# Fitting a nanobody to a CYTH domain-containing protein

Covering an oily patch of protein also means displacing water from the polar groups beside it, which then need new hydrogen-bond partners. This site on a CYTH domain-containing protein from Pontibacter poses that problem: its strands and loops mix hydrophobic side chains with amides, charges and accessible backbone.

Target sequence: MSRFLERESRVKQTKLYILENTSASLLNNKKWHRILGKLLNEGQSFKIKLLLSDRILTCDFIREIEVTSALFDETGNFIEYLESEFITLNRTEEMIGFLNELNINYLESSSQIIIMGYLK

Starting nanobody: QVQLQESGGGLVQAGGSLRLSCAASGYTGGTDFLGWYRQAPGKEREFVAAIFQNKSTVYADSVKGRFTISRDNAKNTVYLQMNSLKPEDTAVYYCAAFDFADGEFKYWGQGTQVTVSS

Predicted starting complex, target first:
């Protein structure tokens, strides 16, 4: 299966999962794009949990082609914003200020924050 | 250990109102995000409403405009004001607390029954 067809299949599977298994969508693609763009611009690593995966992936480097709905990770894997269950990142005052300006909700500890895309 | 205790359930006629409360005790973290779920007989548990520590709220579409979630951070208590109740709202209502480490609602109360008669 080509990479293009695999990506389309994953998006379709994710949309079905969202309809059947999530209670609310907390972020749209526009807000995800702003958050991930900020992380990329600052070179800040983060961890991402995808809806269809049991694994949490570490993203130390993002190579982003200007697409308003997806990112590339450091190994060249294409991750659609709609696949993002949540991200975890180190807490910085710059990120907290940014999230507050955009009225984006997050959870925090003394050293980390979680930004959620969905409630399951 | 975290403990959640719901109260305020009961029998009410359609169109009526109830106010549920959930007290959290023994909580050493993860009170930032609290919510209500419900489960009707023979159905899966479904999301109703949730509230962040900063009091921002999320609602299921089926309850928007009728239910209001609120919290008292000093008491570690969350409330669910349910107005314009319908027979379809009949369920056991559960309070839930989010776990930062797991990224999901992990801690649950025992539930309180709400019955809406026609």
């Amino acid at each position: 299966m080509s990479r293009f067809l695999e990506r389309e299949s994953r998006v379709k599977q994710t949309k079905l999962y969202i309809l059947e298994n999530t209670s609310a969508s907390l972020l749209n693609n526009k807000k995800w794009h702003r958050i991930l763009g900020k992380l990329l611009n600052e070179g800040q690593s983060f961890k991402i949990k995808l809806l269809l995966s049991d694994r949490i992936l570490t993203c130390d480097f993002i190579r982003e082609i200007e697409v308003t709905s997806a990112l590339f990770d450091e190994t060249g894997n294409f991750i659609e914003y709609l696949e993002s269950e949540f991200i975890t990142l180190n807490r910085t005052e710059e990120m907290i200020g940014f999230l507050n300006e955009l009225n984006i909700n997050y959870l925090e500890s003394s050293s980390q924050i979680i930004i959620m895309g969905y409630l399951k | 250990q975290v403990q959640l205790q719901e109260s305020g359930g009961g029998l009410v006629q359609a169109g009526g109102s109830l106010r549920l409360s959930c007290a959290a005790s023994g909580y050493t973290g993860g009170t930032d995000f609290l919510g209500w779920y419900r489960q009707a007989p023979g159905k899966e548990r479904e999301f109703v409403a949730a509230i962040f520590q900063n009091k921002s709220t999320v609602y299921a579409d089926s309850v928007k405009g009728r239910f209001t979630i609120s919290r008292d951070n000093a008491k570690n208590t969350v409330y669910l004001q349910m107005n314009s109740l319908k027979p379809e709202d009949t369920a056991v209502y559960y309070c839930a607390a989010f776990d930062f480490a797991d990224g999901e609602f992990k801690y649950w109360g025992q539930g309180t029954q709400v019955t809406v008669s026609s």

Every structure and outcome here reflects a computational view of the interface, not a laboratory measurement. Numbering runs sequentially along each chain rather than following an antibody scheme.

The nanobody starts with phenylalanines from all three binding loops gathered around target Leu107: Phe33 in CDR1, Phe52 in CDR2, and Phe98 and Phe100 in CDR3. Each mutant is built on the best design so far, and its substitutions are kept only if it does better.

## CDR1 and CDR2 along the target's loop

How does p.Asp32Tyr in CDR1 compare with the starting design?

Prediction: It probably underperforms by a wide margin. Asp32 only grazes target Leu107 and Glu108, yet with tyrosine the nanobody cannot be placed reliably. The ring may fit poorly, though no contacts are available to confirm that.

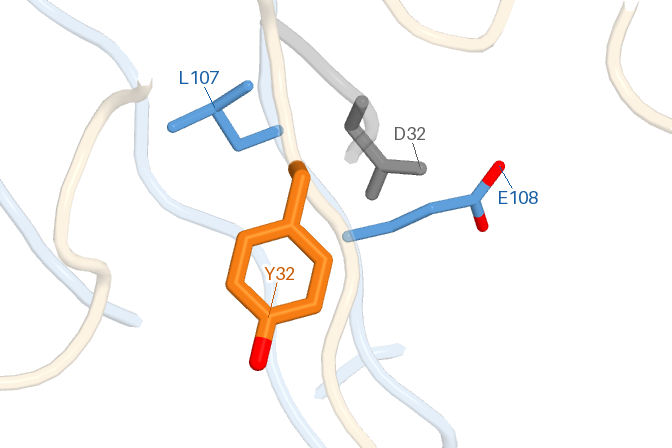
The p.Asp32Tyr substitution, with the old side chain gray, the new one orange, and target Leu107 and Glu108 blue. Dashes in these pictures mark polar contacts in a single prediction; the text goes by what most predictions agree on, which may be fewer bonds.

Is the CDR2 mutant p.Phe52Leu a stronger binder?

Prediction: No, it is much weaker. Phe52 rests against target Asn105, Leu107 and Met116, while the leucine mutant has no dependable docked position. The broad ring may help seat this arrangement of loops.

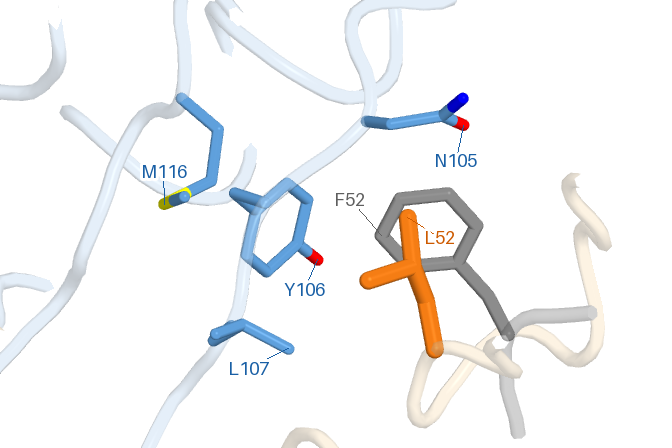
Binder p.Phe52Leu beside target Asn105, Tyr106, Leu107 and Met116.

What is the expected outcome of p.Phe52Val with p.Phe105Leu in CDR3?

Prediction: Probably greatly diminished binding. The same CDR2 ring goes, along with binder Phe105, which brushes target Leu119. The resulting complex is too uncertain to interpret, and the substitutions' effects cannot be separated.

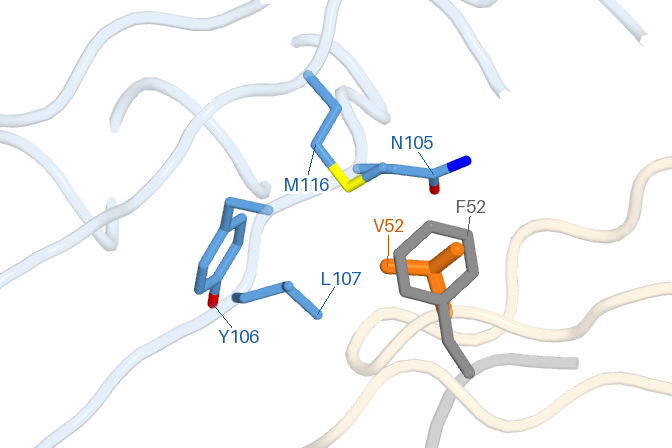
Binder p.Phe52Val near target Asn105, Leu107 and Met116.

Will the target be bound less tightly after p.Phe52Leu with p.Phe98Pro?

Prediction: No, about equally tightly. Leu52 keeps only target Asn105, and Pro98 only Leu107. However, the nanobody shifts, and binder Gln53 and Asn54 hydrogen-bond through their backbones to target Asn105, with Asn54 also reaching the backbone of target Asn103. These bonds may offset the lost packing, which would explain why leucine is tolerated here but not alone.

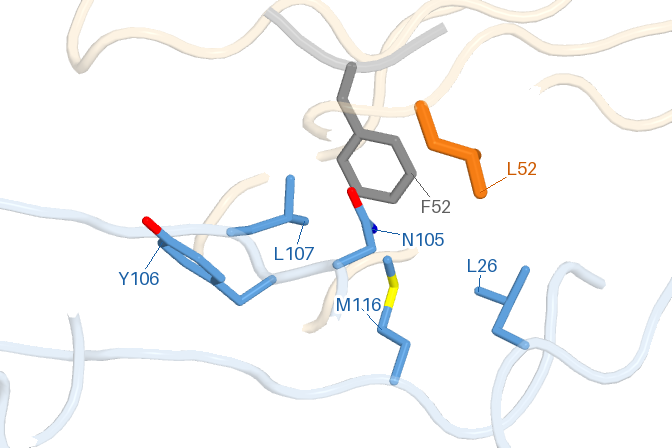
Binder p.Phe52Leu with target Leu26, Asn105, Leu107 and Met116.

## CDR3 and the target's strands

How does p.Gly103Ser in CDR3 compare with the best design so far, still the starting one?

Prediction: It probably matches it. Glycine hardly reaches target Glu85 and Phe86. Serine does settle against Phe86, but a small polar side chain presumably gains little from that ring.

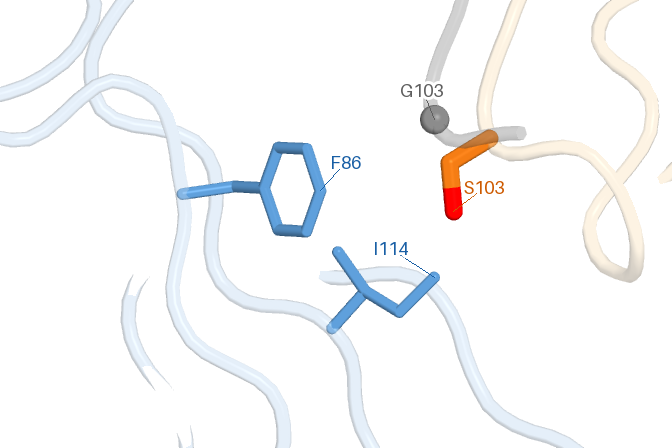
Binder p.Gly103Ser facing target Phe86 and Ile114.

Does p.Phe33Leu with p.Phe98Trp make a stronger binder?

Prediction: No, it binds about as well. Leu33 retains target Met116 but gives up Leu107 and Leu119, while Trp98 covers Leu107 and Met116 as phenylalanine does. Both positions stay hydrophobic, which may suffice in this pairing.

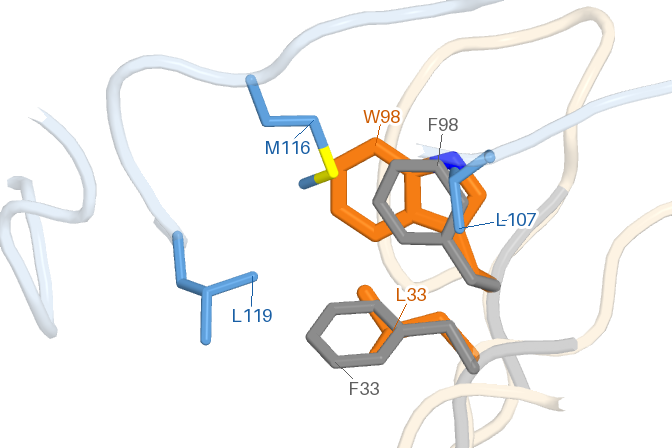
Binder p.Phe33Leu and p.Phe98Trp with target Leu107, Met116 and Leu119.

What should we expect from p.Gly103Val?

Prediction: Probably improved binding. Valine lies against both Phe86 and Ile114 on the target's strands. Its branched hydrocarbon likely buries oily surface that glycine and serine leave open. Val103 is carried forward.

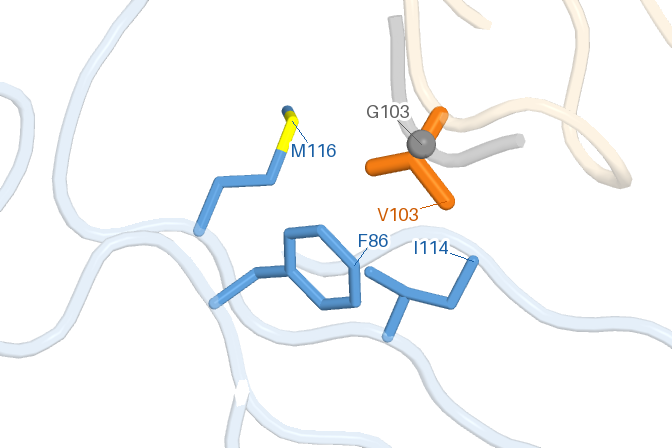
Binder p.Gly103Val facing target Phe86, Ile114 and Met116.

Will p.Phe100His loosen the nanobody's hold?

Prediction: Yes, greatly. Histidine still meets target Leu107, Glu108 and Ser109, and adds a hydrogen bond to the Glu108 backbone, but loses Gln112 and Ile114. The bond apparently cannot replace the larger, less polar ring's reach onto the strand.

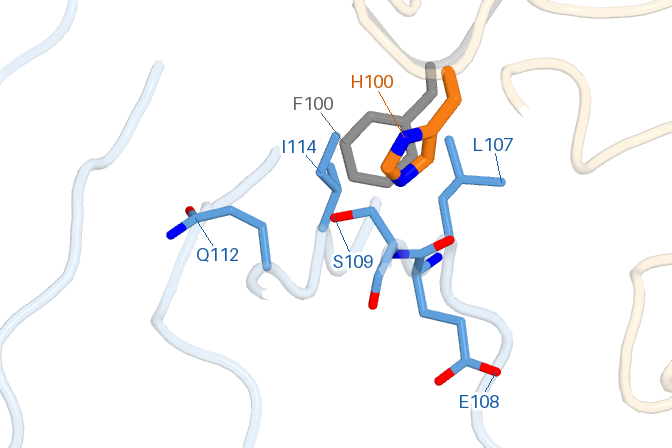
Binder p.Phe100His among target Leu107, Glu108, Ser109, Gln112 and Ile114.

## Around target Asn105 and Glu108

How does p.Asp32Gln with p.Asp102Thr compare with the best design so far?

Prediction: It probably outperforms it. Longer and uncharged, Gln32 leans on target Leu107 and hydrogen-bonds to the Glu108 backbone. Binder Phe105 also settles onto target Leu119. CDR3 position 102 makes no lasting contact before or after, but it too sheds a charge, so neither substitution earns sole credit. Both are carried forward with Val103.

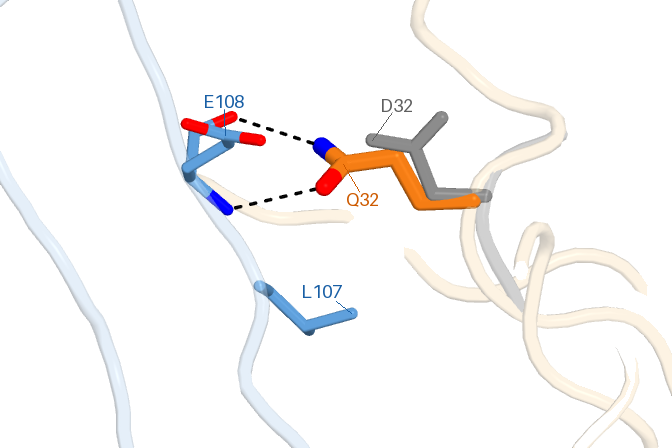
Binder p.Asp32Gln beside target Leu107 and Glu108.

Is the mutant combining p.Ser56Asn in CDR2 with p.Phe105Asp a stronger binder?

Prediction: No, it is weaker. Asn56 preserves serine's hydrogen bond to target Asn105 and adds one to the target's Asn103 backbone. But binder Asp105 abandons target Leu119, the nanobody moves, and its Phe33 and Phe52 leave target Met116. Lost hydrophobic cover seems to outweigh the new bonding.

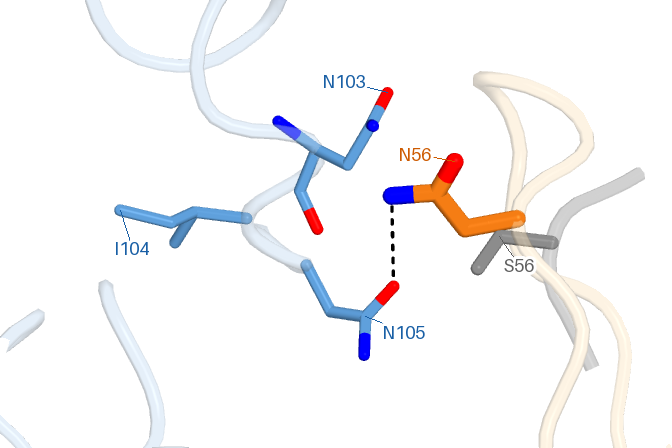
Binder p.Ser56Asn beside target Asn103, Ile104 and Asn105.

What is the expected outcome of p.Gln32Phe with p.Phe33Met?

Prediction: Probably diminished binding. Met33 keeps target Met116 and adds Leu119, but Phe32 finds no stable partner. Binder Thr31 takes over at target Leu107 and Glu108, apparently without making up for losses that include binder Phe52 parting from target Met116.

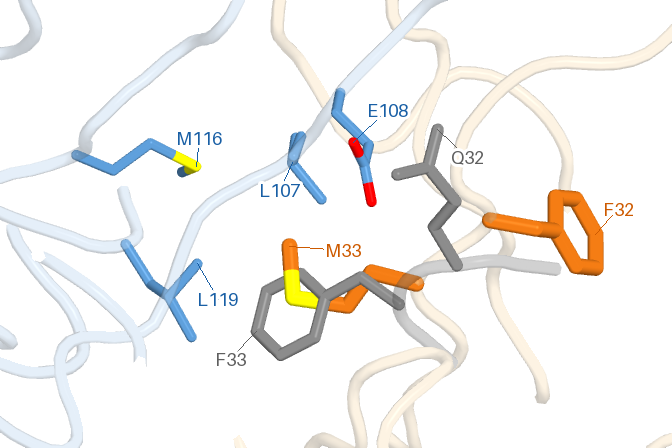
Binder p.Gln32Phe and p.Phe33Met with target Leu107, Glu108, Met116 and Leu119.

Will binding be less tight after p.Gln32Lys with p.Asn54Asp in CDR2?

Prediction: Yes, far less tight. Lys32 retains the backbone bond to target Glu108 but slips off Leu107. Asp54 loses the hydrogen bond that Asn54 now makes to target Asn105, perhaps because aspartate's side chain cannot donate one. Either new charge could be responsible.

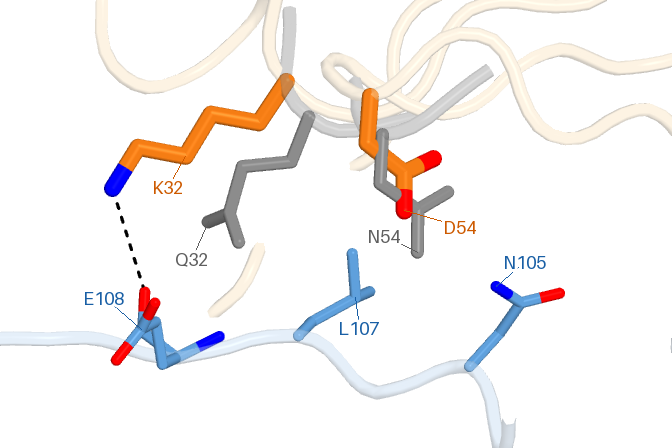
Binder p.Gln32Lys and p.Asn54Asp with target Asn105, Leu107 and Glu108.

## Around target Ile114 and Met116

How does p.Val103Asp compare with the best design so far?

Prediction: It probably falls far short. Val103 by now spans target Phe86, Ile114 and Met116. Aspartate keeps only Phe86, and the nanobody shifts, drawing its Phe33 and Phe98 off target Met116. Stripping water from a carboxylate is likely costly on such an oily surface.

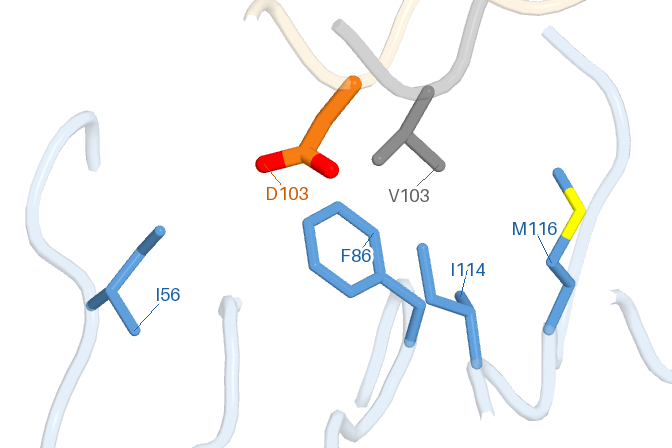
Binder p.Val103Asp facing target Ile56, Phe86, Ile114 and Met116.

Does p.Phe98Val with p.Phe100Leu strengthen binding?

Prediction: No, it weakens it. Val98 holds target Leu107 but misses Met116, and Leu100 holds Leu107 and Ile114 but misses Glu108, Ser109 and Gln112. Both replacements are hydrophobic, suggesting that size and shape matter too.

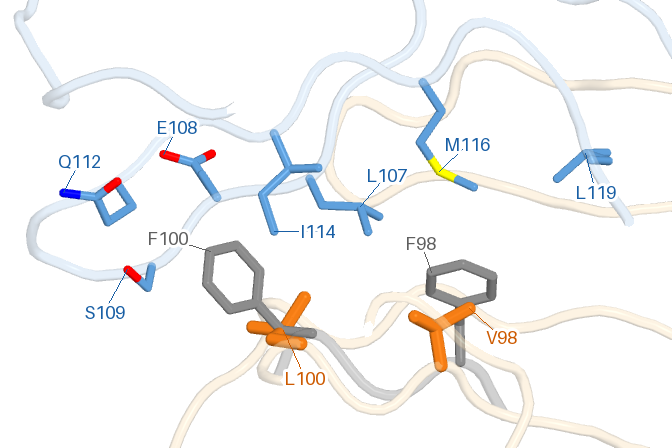
Binder p.Phe98Val and p.Phe100Leu near target Leu107, Gln112, Ile114 and Met116.

What should we expect from p.Gln32Tyr with p.Phe33Ile?

Prediction: Probably reduced binding. Tyr32 merely skims target Leu107 and lacks glutamine's backbone bond, while Ile33 trades target Met116 for Leu107. Either loss could contribute.

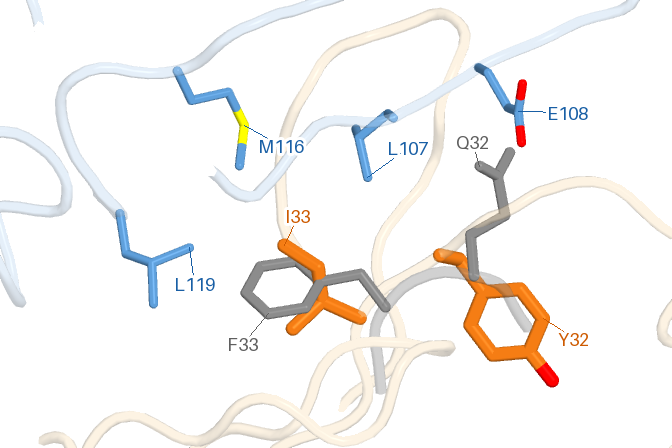
Binder p.Gln32Tyr and p.Phe33Ile with target Leu107, Glu108, Met116 and Leu119.

Will the target be held less tightly after p.Gln32Tyr with p.Val103Leu?

Prediction: Yes, much less tightly. Tyr32 makes no persistent contact. Leu103 reaches target Phe86 and Ile114 but not Met116, which also loses binder Phe33 and Phe52. Leucine may fit less neatly than valine, though the tyrosine clouds that comparison.

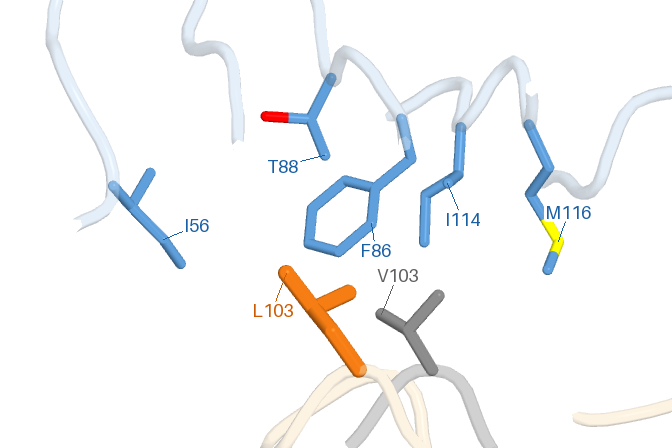
Binder p.Val103Leu near target Phe86, Ile114 and Met116.

How does p.Phe33Gln fare against the best design so far?

Prediction: It probably underperforms badly. Phe33 presses on target Met116, whereas glutamine scarcely meets Leu107, Met116 or Leu119. Binder Gln32 also loses target Leu107. A polar amide seems a poor partner for this hydrophobic cluster.

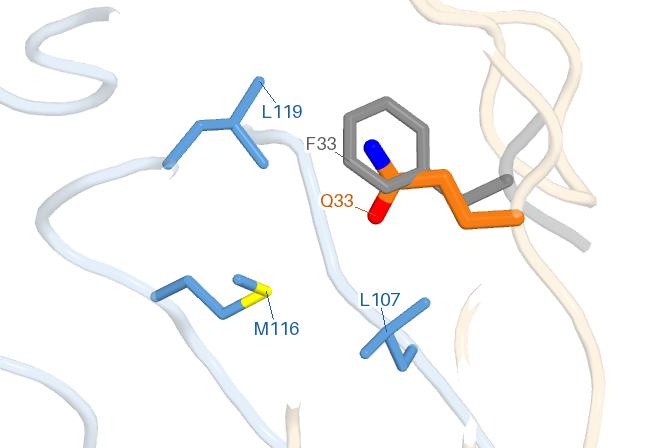
Binder p.Phe33Gln facing target Leu107, Met116 and Leu119.

## CDR2 and target Asn105

Is the mutant pairing p.Phe52Ser with p.Phe105Asn a stronger binder?

Prediction: No, it is weaker. Ser52 hydrogen-bonds to target Asn105, but binder Asn54 and Ser56 stop doing so. Position 52 also relinquishes target Leu107 and Met116, and the binder's new Asn105 leaves target Leu119. The pair appears to sacrifice packing merely to reshuffle hydrogen bonds.

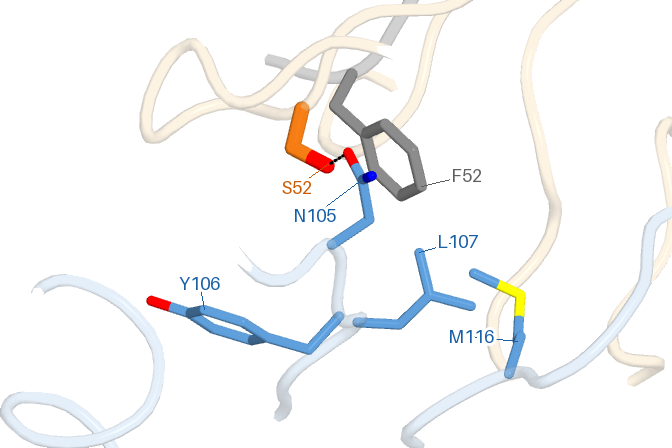
Binder p.Phe52Ser beside target Asn105, Tyr106, Leu107 and Met116.

What is the expected outcome of p.Gln32Tyr with p.Ser56Tyr?

Prediction: Probably diminished binding. Tyr56 lies against target Asn105 without serine's hydrogen bond, binder Asn54 loses its bond there too, and Tyr32 again fails to engage. Bulky rings seem ill suited to replacing these polar contacts.

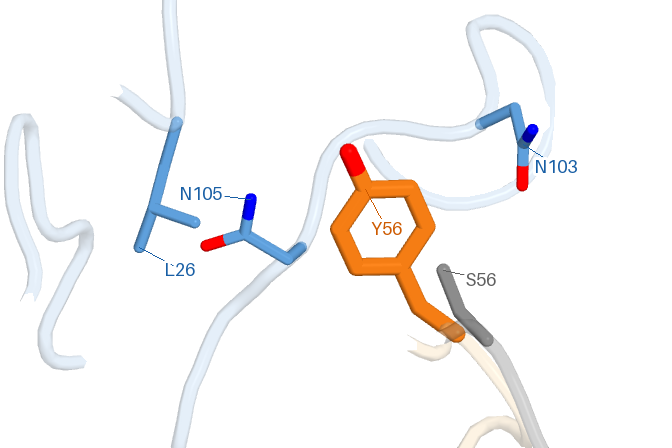
Binder p.Ser56Tyr near target Leu26, Asn103 and Asn105.

## The whole interface

The best design overall carries p.Asp32Gln, p.Asp102Thr and p.Gly103Val. It is predicted to bind far better than the start, with a confidently modelled interface.

Final sequence: QVQLQESGGGLVQAGGSLRLSCAASGYTGGTQFLGWYRQAPGKEREFVAAIFQNKSTVYADSVKGRFTISRDNAKNTVYLQMNSLKPEDTAVYYCAAFDFATVEFKYWGQGTQVTVSS

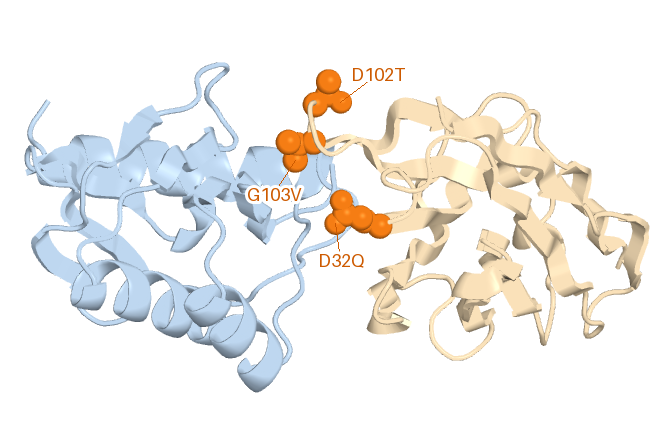
The final complex, with the target pale blue, the nanobody pale orange and the substituted side chains as orange spheres.

The predictions favor broad hydrophobic cover over target Leu107, Ile114 and Met116, supplied by binder Phe33, Phe52, Phe98 and Phe100. A compact nonpolar side chain, valine at binder position 103, extends that cover to target Phe86 and gives the only gain traceable to a single substitution. Binder Phe105 and framework Phe47 cover target Leu119.

Around this core, they favor neutral hydrogen-bonding side chains: binder Gln32 for the backbone of target Glu108, and binder Asn54 and Ser56 for target Asn105.

They disfavor aromatic rings at binder position 32, aspartate at 103, and polar replacements for the core phenylalanines. Shrinking those rings is tolerated only in certain pairings, and extra hydrogen bonds bring no predicted improvement when they cost hydrophobic contact.